# Fitting a minibinder to a DUF2780 protein

The surface this binder covers is mostly helical: a hydrophobic stretch rich in leucine and isoleucine, and a neighboring patch bordered by lysines. It belongs to a DUF2780 domain-containing protein from *Pirellulimonas nuda*, and the 73-residue minibinder lays two helices across it.

Target sequence: MSLVDDLVQQLGVSADQAEGGTGLMMKLAKEKLSSGDFSQISELIPGLDGMLGKAPDLEAPSSEAGEQGGMLKALGGITKQLGLGDIGEKLGDLAKVAKGFESLGLDTAMISKFATAILAYLKSQGGEQVAAILKNVLK

Starting binder: DDKKKKTKIFLELYFFENLMALSYEAQKLYRKLERQGSSEESKKIIKILEEQLRLLDKMIRSAEEDLEKYDNQ

In silico complex, binder last:
């Protein structure tokens, strides 16, 4: 059973929403992983290149989400200096993903549910090698 | 299938705990900026944080509902 089929069945979303949401989440993962690690994960998702093309543009310069994300990322540098960790970067990433979900017609409460379904699928397809990669990302 | 279900329950708990932690830290930052900030830039950041806190609350509540379903089954 494909990841798209899993998302449609488990979350009650359309196939287009599943593809767009997956593309969006994988674009974020691509920014956070080495090219080698991302390549290993992307091989487990047939048609991922198409899904990446269906993802909303997170970095659109004229979008409100892009401006809000930039402000929150700049704040992240300040919070690191204060010993508060990467909170600004995390909030900026969340704001971008939330805007992308809205443009796909998805409830933003679905963000963690998409992440859960994708990670469970990847672990089921890639076994121990993928589990090690995902452990490093989730830390 | 038991492995996949166990993995999903673990990941749902993981994200729930991380959302709670993120919300807690965002609330701390919000209160710090609210006490100190009087500039127009600070007011913009405070407003963005309020929107982020509402989003986090929505995600946390949705995760709680899902976790309660597992407990009731």

Every structure and binding effect here comes from a computer model's assessment of the interface, not from measurement. Each mutant is built on and compared with the template, the best design so far. Substitutions are always in the binder.

## The polar border and the lysine patch

What happens with Ala26Val + Lys32Val + Lys58Phe? Binder Ala26 rests on target Leu91, Lys32 has no steady partner, and Lys58 forms a salt bridge with target Asp107 and a hydrogen bond to Thr108.

This mutant is predicted to destabilize the complex. The valines behave much like their predecessors, but Phe58 only grazes target Ala109. Losing two polar links is a plausible cause, though the substitution is not tested alone.

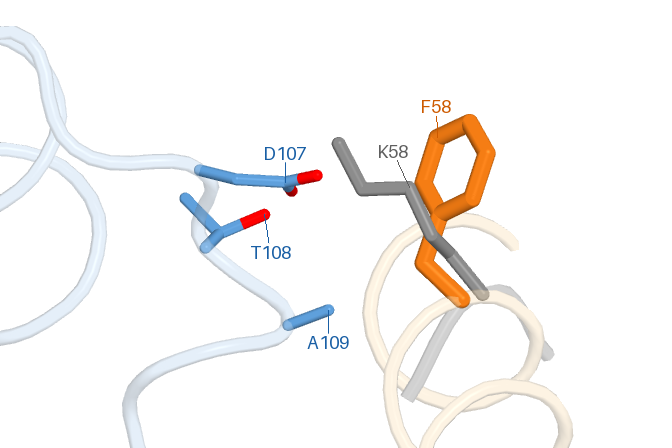
Lys58Phe beside target Asp107, Thr108 and Ala109, with the old side chain gray, the new one orange and target residues blue. The close-ups each come from a single predicted structure, whose polar contacts are dashed; the text counts only contacts that most of the models share.

How does Leu11Asp + Tyr14Phe fare, given that Leu11 lies against target Thr116, Leu119 and Ala120, while Tyr14 brushes target Leu138 and Lys139?

The pair is predicted to stabilize the complex, and this mutant becomes the template. Asp11 still touches target Leu119 and forms salt bridges with Lys123 and Lys135, while Phe14 settles against target Lys135 and Lys139. Both may help, since lysine offers a charged tip to an acid and a hydrocarbon stem to a ring.

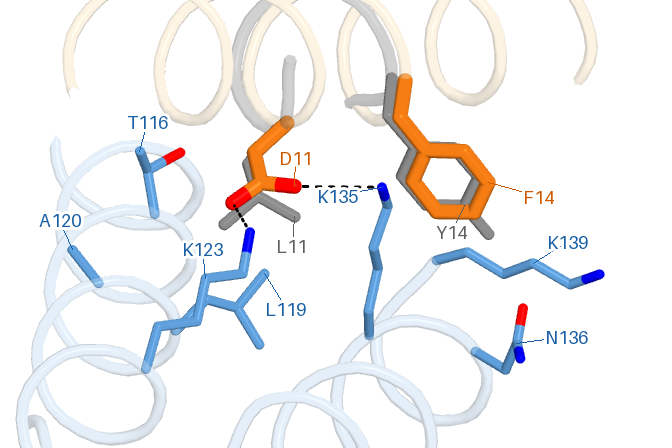
Leu11Asp + Tyr14Phe among target Leu119, Lys123, Lys135 and Lys139.

Binder Thr7 touches target Lys123, Ile45 meets target Leu75, and Glu51 hydrogen-bonds to target Gln68. What follows from Thr7Glu + Ile45Ala + Glu51Ile?

Together they are predicted to stabilize the complex, and all three are carried forward. Ala45 keeps its partner, while Glu7 and Ile51 make only glancing contact. Binder Lys32, Leu33 and Glu41 now reach target Leu82, Ile78 and Ala74, respectively, although binder Leu29 and Gln52 lose contacts. Perhaps the smaller alanine lets the helices settle differently.

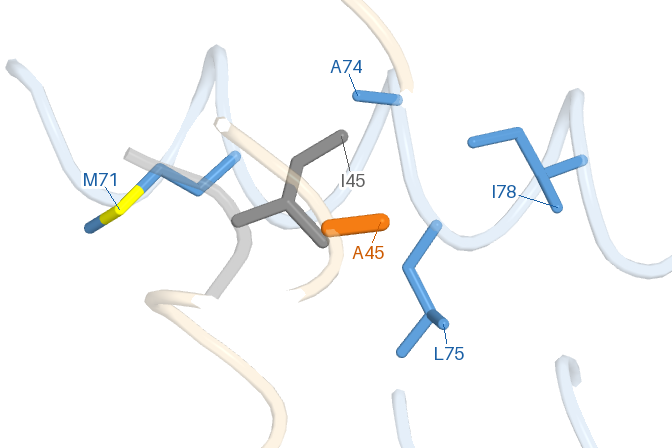
Ile45Ala near target Met71, Ala74, Leu75 and Ile78.

What about Glu7Tyr + Phe15Asn? Glu7 skims target Lys123, and Phe15 sits among target Ala115, Leu119, Leu138 and Lys139.

The prediction is a strongly destabilized complex. Neither new residue holds a steady contact, and binder Asp11, Glu12 and Phe14 lose packing too. A small polar amide probably cannot replace a ring in this largely nonpolar pocket.

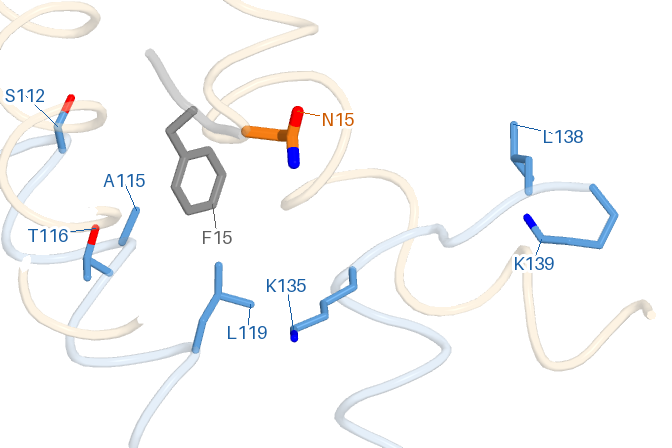
Phe15Asn amid target Ala115, Leu119, Leu138 and Lys139.

Binder Ala21 has no steady partner, and Asp66 pairs with target Lys113. Where does Ala21Glu + Asp66Glu lead?

It is predicted to destabilize the complex. Glu21 finds no partner, Glu66 hardly meets target Lys113, and binder Ser62 loses its hydrogen bond to that lysine. Binder Leu22 also leaves target Ile87. The longer acid may fit less well, but either substitution could be responsible.

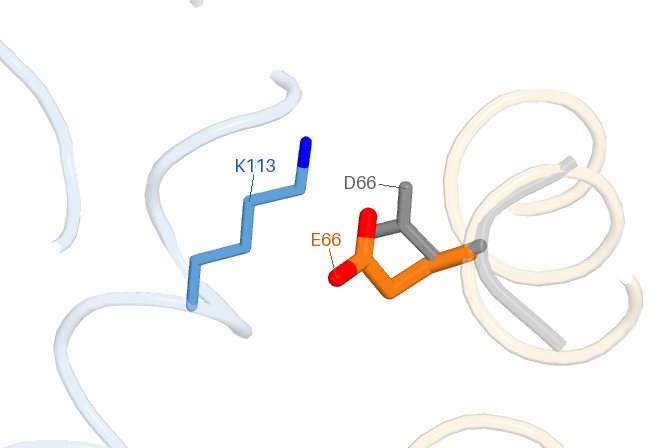
Asp66Glu next to target Lys113.

## The middle of the interface and its flanks

What does Asp11Ala + Leu22Ile do? Asp11 touches target Leu119 and bridges Lys123 and Lys135, while Leu22 nestles against target Ile87, Lys90 and Leu91.

This combination is predicted to destabilize the complex greatly. Ala11 contacts target Thr116, Leu119 and Ala120 but cannot form salt bridges, and Ile22 only skims the leucine's former partners. Lost charge pairing and branching closer to the backbone may both contribute.

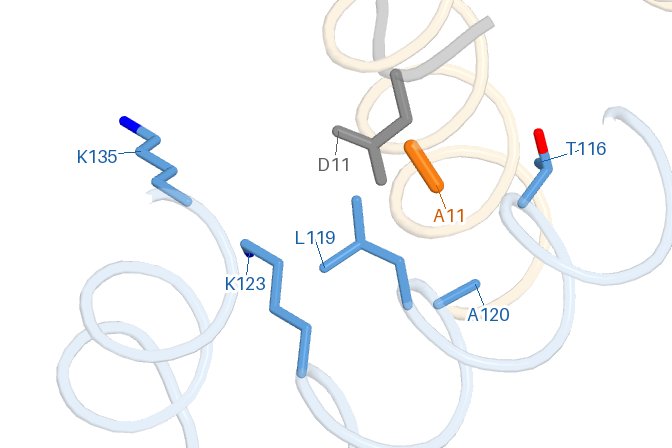
Asp11Ala with target Thr116, Leu119, Ala120, Lys123 and Lys135.

And Leu22Met + Ile48Ala + Asp66Glu? Leu22 has those same partners, Ile48 covers target Met71, Leu72 and Leu75, and Asp66 pairs with target Lys113.

The three are predicted to destabilize the complex. Met22 loses target Ile87, and Ala48 loses target Leu72. Glu66 keeps the salt bridge this time, so thinner hydrophobic packing seems the likelier explanation.

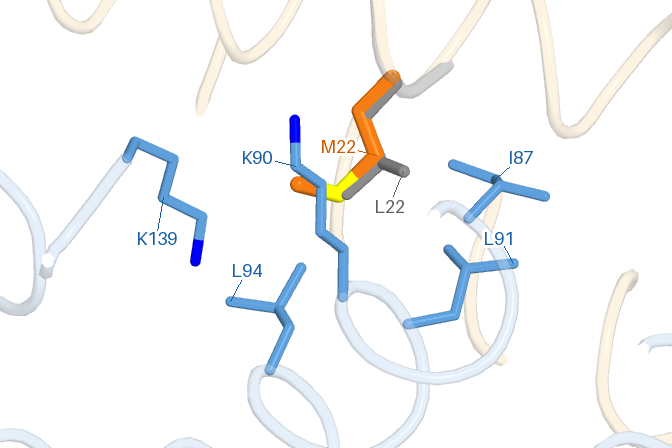
Leu22Met beside target Ile87, Lys90 and Leu91.

Binder Glu12 lies on target Thr116, Phe14 on target Lys135 and Lys139, and Lys44 on target Met71 and Ala74. How does the complex respond to Glu12Leu + Phe14Trp + Lys44Phe?

Strong destabilization is predicted. Trp14 retains both lysines, but Leu12 loosens from target Thr116 and Phe44 loses target Ala74. Binder Ala45, Lys47 and Ile48 also shed contacts, suggesting that a rigid ring at 44 may disturb the second helix's seating.

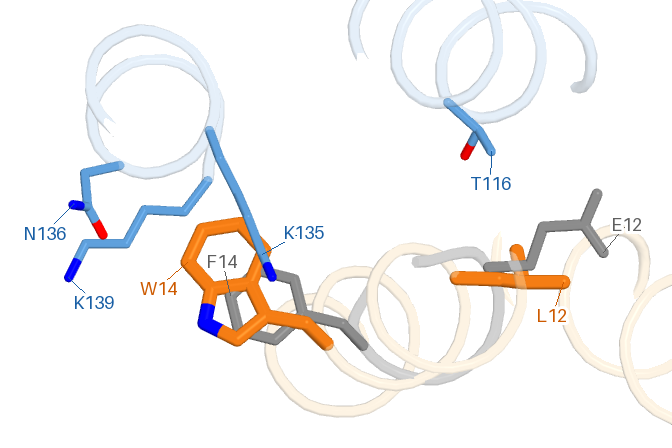
Phe14Trp + Glu12Leu near target Thr116, Lys135 and Lys139.

What comes of Glu25Ala + Leu33Asn, where Glu25 leans on target Ile87 and Leu33 on target Ile78?

The mutant is predicted to destabilize the complex severely. The model cannot place this binder reliably, so its new contacts are unknown. Less nonpolar cover for the two target isoleucines is one possible reason.

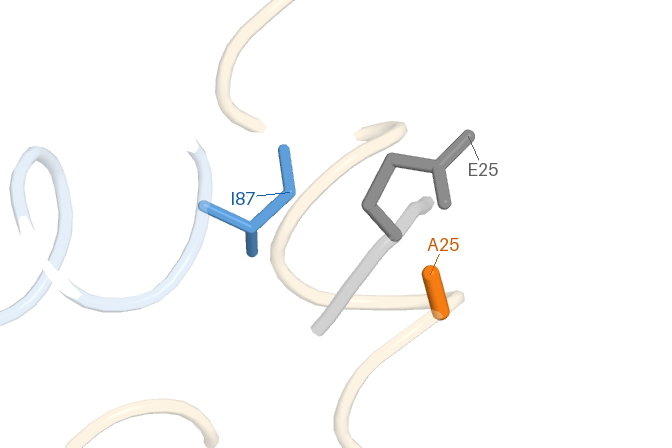
Glu25Ala by target Ile87, with the mutant laid onto the template's pose.

Binder Phe14 lies along target Lys135 and Lys139, while Leu29 lightly touches target Leu75, Thr79, Leu82 and Leu84. What is the effect of Phe14Gln + Leu29Asn?

These substitutions are predicted to destabilize the complex sharply. Gln14 hydrogen-bonds to target Lys135 but leaves Lys139, and Asn29 meets target Leu84. Binder Ala26, Lys32 and Leu33 lose their previous partners, with Leu33 shifting to target Leu82. Polar amides may be poor matches for these hydrocarbon surfaces.

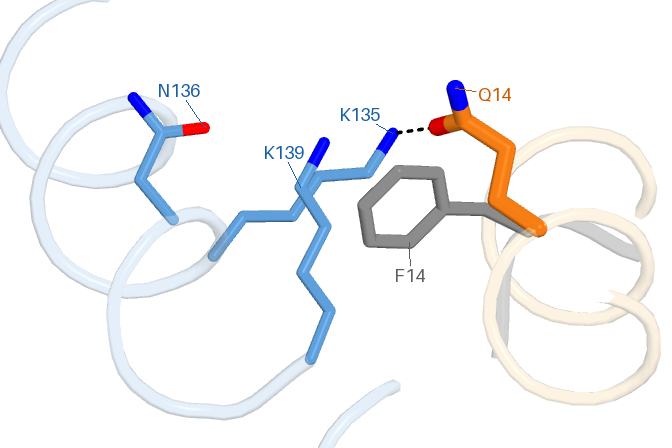
Phe14Gln alongside target Lys135, Asn136 and Lys139.

## Along the two binder helices

Binder Lys8 touches target Thr116, while Gln52 rests on target Leu91 and hydrogen-bonds to its backbone. What does Lys8Tyr + Gln52Ile bring?

It is predicted to stabilize the complex, and both substitutions join the template. Tyr8 spans target Thr116 and Ala120, and Ile52 contacts target Leu91 and Ala95. Added nonpolar contact at the two sites appears to outweigh the lost hydrogen bond.

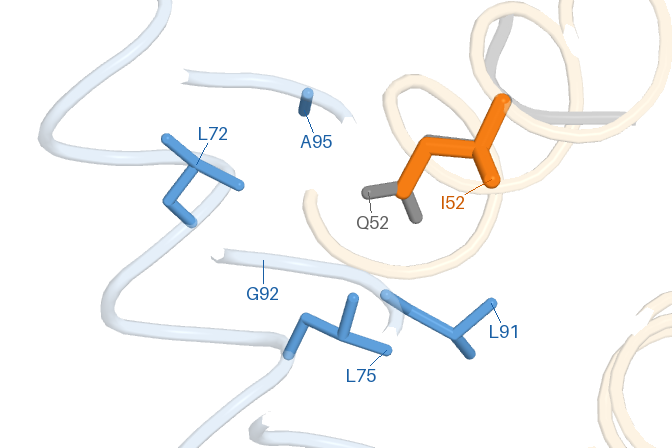
Gln52Ile among target Leu72, Leu75, Leu91 and Ala95.

How about Lys32Met + Glu41Gln, with Lys32 against target Leu82 and Glu41 against target Ala74 and Ile78?

Predicted stability is essentially unchanged, and the template stays. Both new residues keep the same partners, suggesting that these contacts depend more on side-chain reach than on charge.

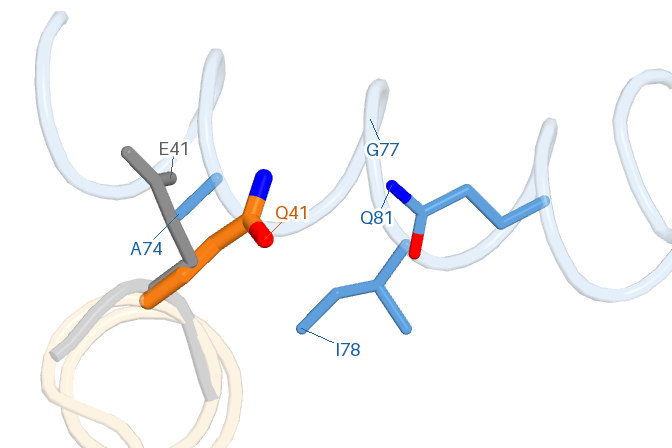
Glu41Gln near target Ala74 and Ile78.

Binder Tyr8 covers target Thr116 and Ala120, Lys32 meets target Leu82, and Asp66 pairs with target Lys113. What results from Tyr8Asp + Lys32Trp + Asp66Trp?

The set is predicted to destabilize the complex. Asp8 scarcely reaches the tyrosine's partners, Trp32 keeps target Leu82, and Trp66 touches target Lys113 without a salt bridge. Reduced packing at 8 and lost charge at 66 are both plausible costs.

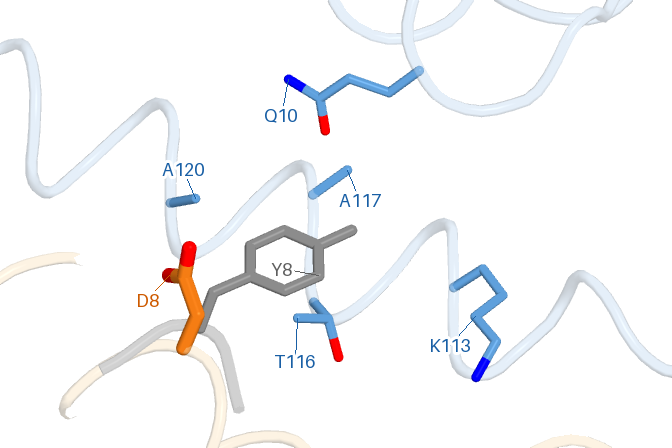
Tyr8Asp facing target Thr116 and Ala120.

What happens under Tyr8Trp + Glu12Lys? Tyr8 sits on target Thr116 and Ala120, and Glu12 grazes target Lys113 and Thr116.

This pair is predicted to destabilize the complex. Trp8 only brushes target Thr116, while Lys12 rests on that threonine and brings its positive charge near target Lys113. Repulsion is a reasonable suspect.

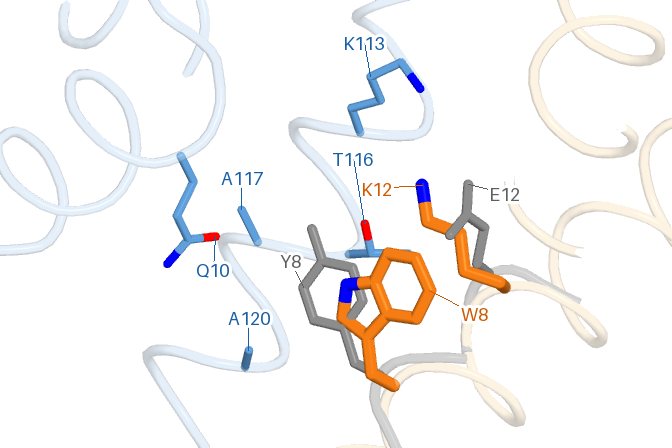
Tyr8Trp + Glu12Lys beside target Lys113, Thr116 and Ala120.

Binder Gln27 has no steady partner, whereas Leu55 contacts target Leu94, Ala98 and Thr108. How does Gln27Arg + Leu55Ile compare?

It is predicted to leave the complex about as stable as before, and is not adopted. Arg27 remains unengaged, and Ile55 loses target Thr108 but keeps Leu94 and Ala98, which may be the contacts that matter.

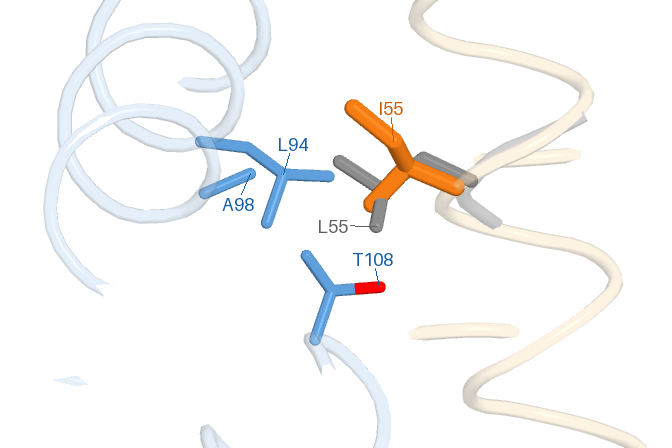
Leu55Ile with target Leu94, Ala98 and Thr108.

What of Tyr8Trp + Ser42Phe, given Tyr8's contact with target Thr116 and Ala120 and Ser42's light touch on target Ile78?

Little change in stability is predicted, so the template stands. Trp8 keeps both partners and adds target Gln10 and Ala117. Phe42 settles on target Ile78, but binder Leu33 loses that contact and binder Leu49 loses target Leu75, so gains and losses may cancel. Tryptophan thus seems tolerable at 8, which points toward Glu12Lys in the earlier pairing without proving it.

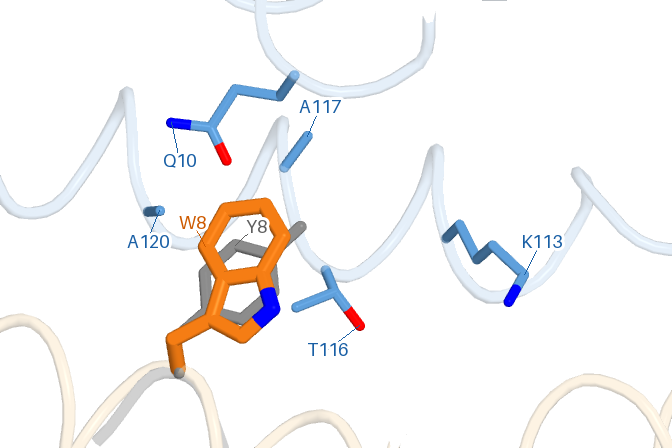
Tyr8Trp among target Gln10, Thr116, Ala117 and Ala120.

## The whole interface

The best design carries Thr7Glu + Lys8Tyr + Leu11Asp + Tyr14Phe + Ile45Ala + Glu51Ile + Gln52Ile. It is predicted to form a far more stable complex than the starting binder, with a confidently modelled interface.

Final binder: DDKKKKEYIFDELFFFENLMALSYEAQKLYRKLERQGSSEESKKAIKILEIILRLLDKMIRSAEEDLEKYDNQ

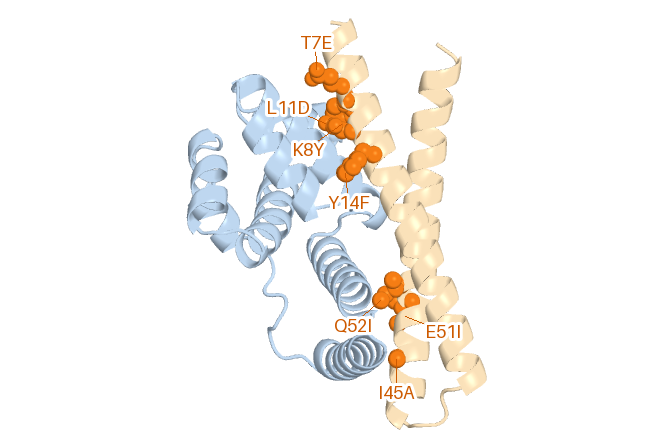
The final complex, with the target pale blue, the binder pale orange and side chains that differ from the start as orange spheres.

Along the target's hydrophobic stretch, the predictions favor nonpolar binder side chains: leucine at 22, 29 and 33, isoleucine at 48 and 52, alanine at 45, and leucine or isoleucine at 55. On the neighboring patch they favor rings, with Tyr8 over target Thr116 and Ala120, Phe14 along the target's lysine stems, and Phe15 against target Leu119 and Leu138.

Around this packing they favor complementary charges: Asp11 between target Lys123 and Lys135, Lys58 by target Asp107, and Asp66 by target Lys113. They disfavor polar amides at binder positions 14, 15, 29 and 33, reshaping Leu22, and a positive charge at 12. Because every mutant combines substitutions, each single-position preference remains an inference.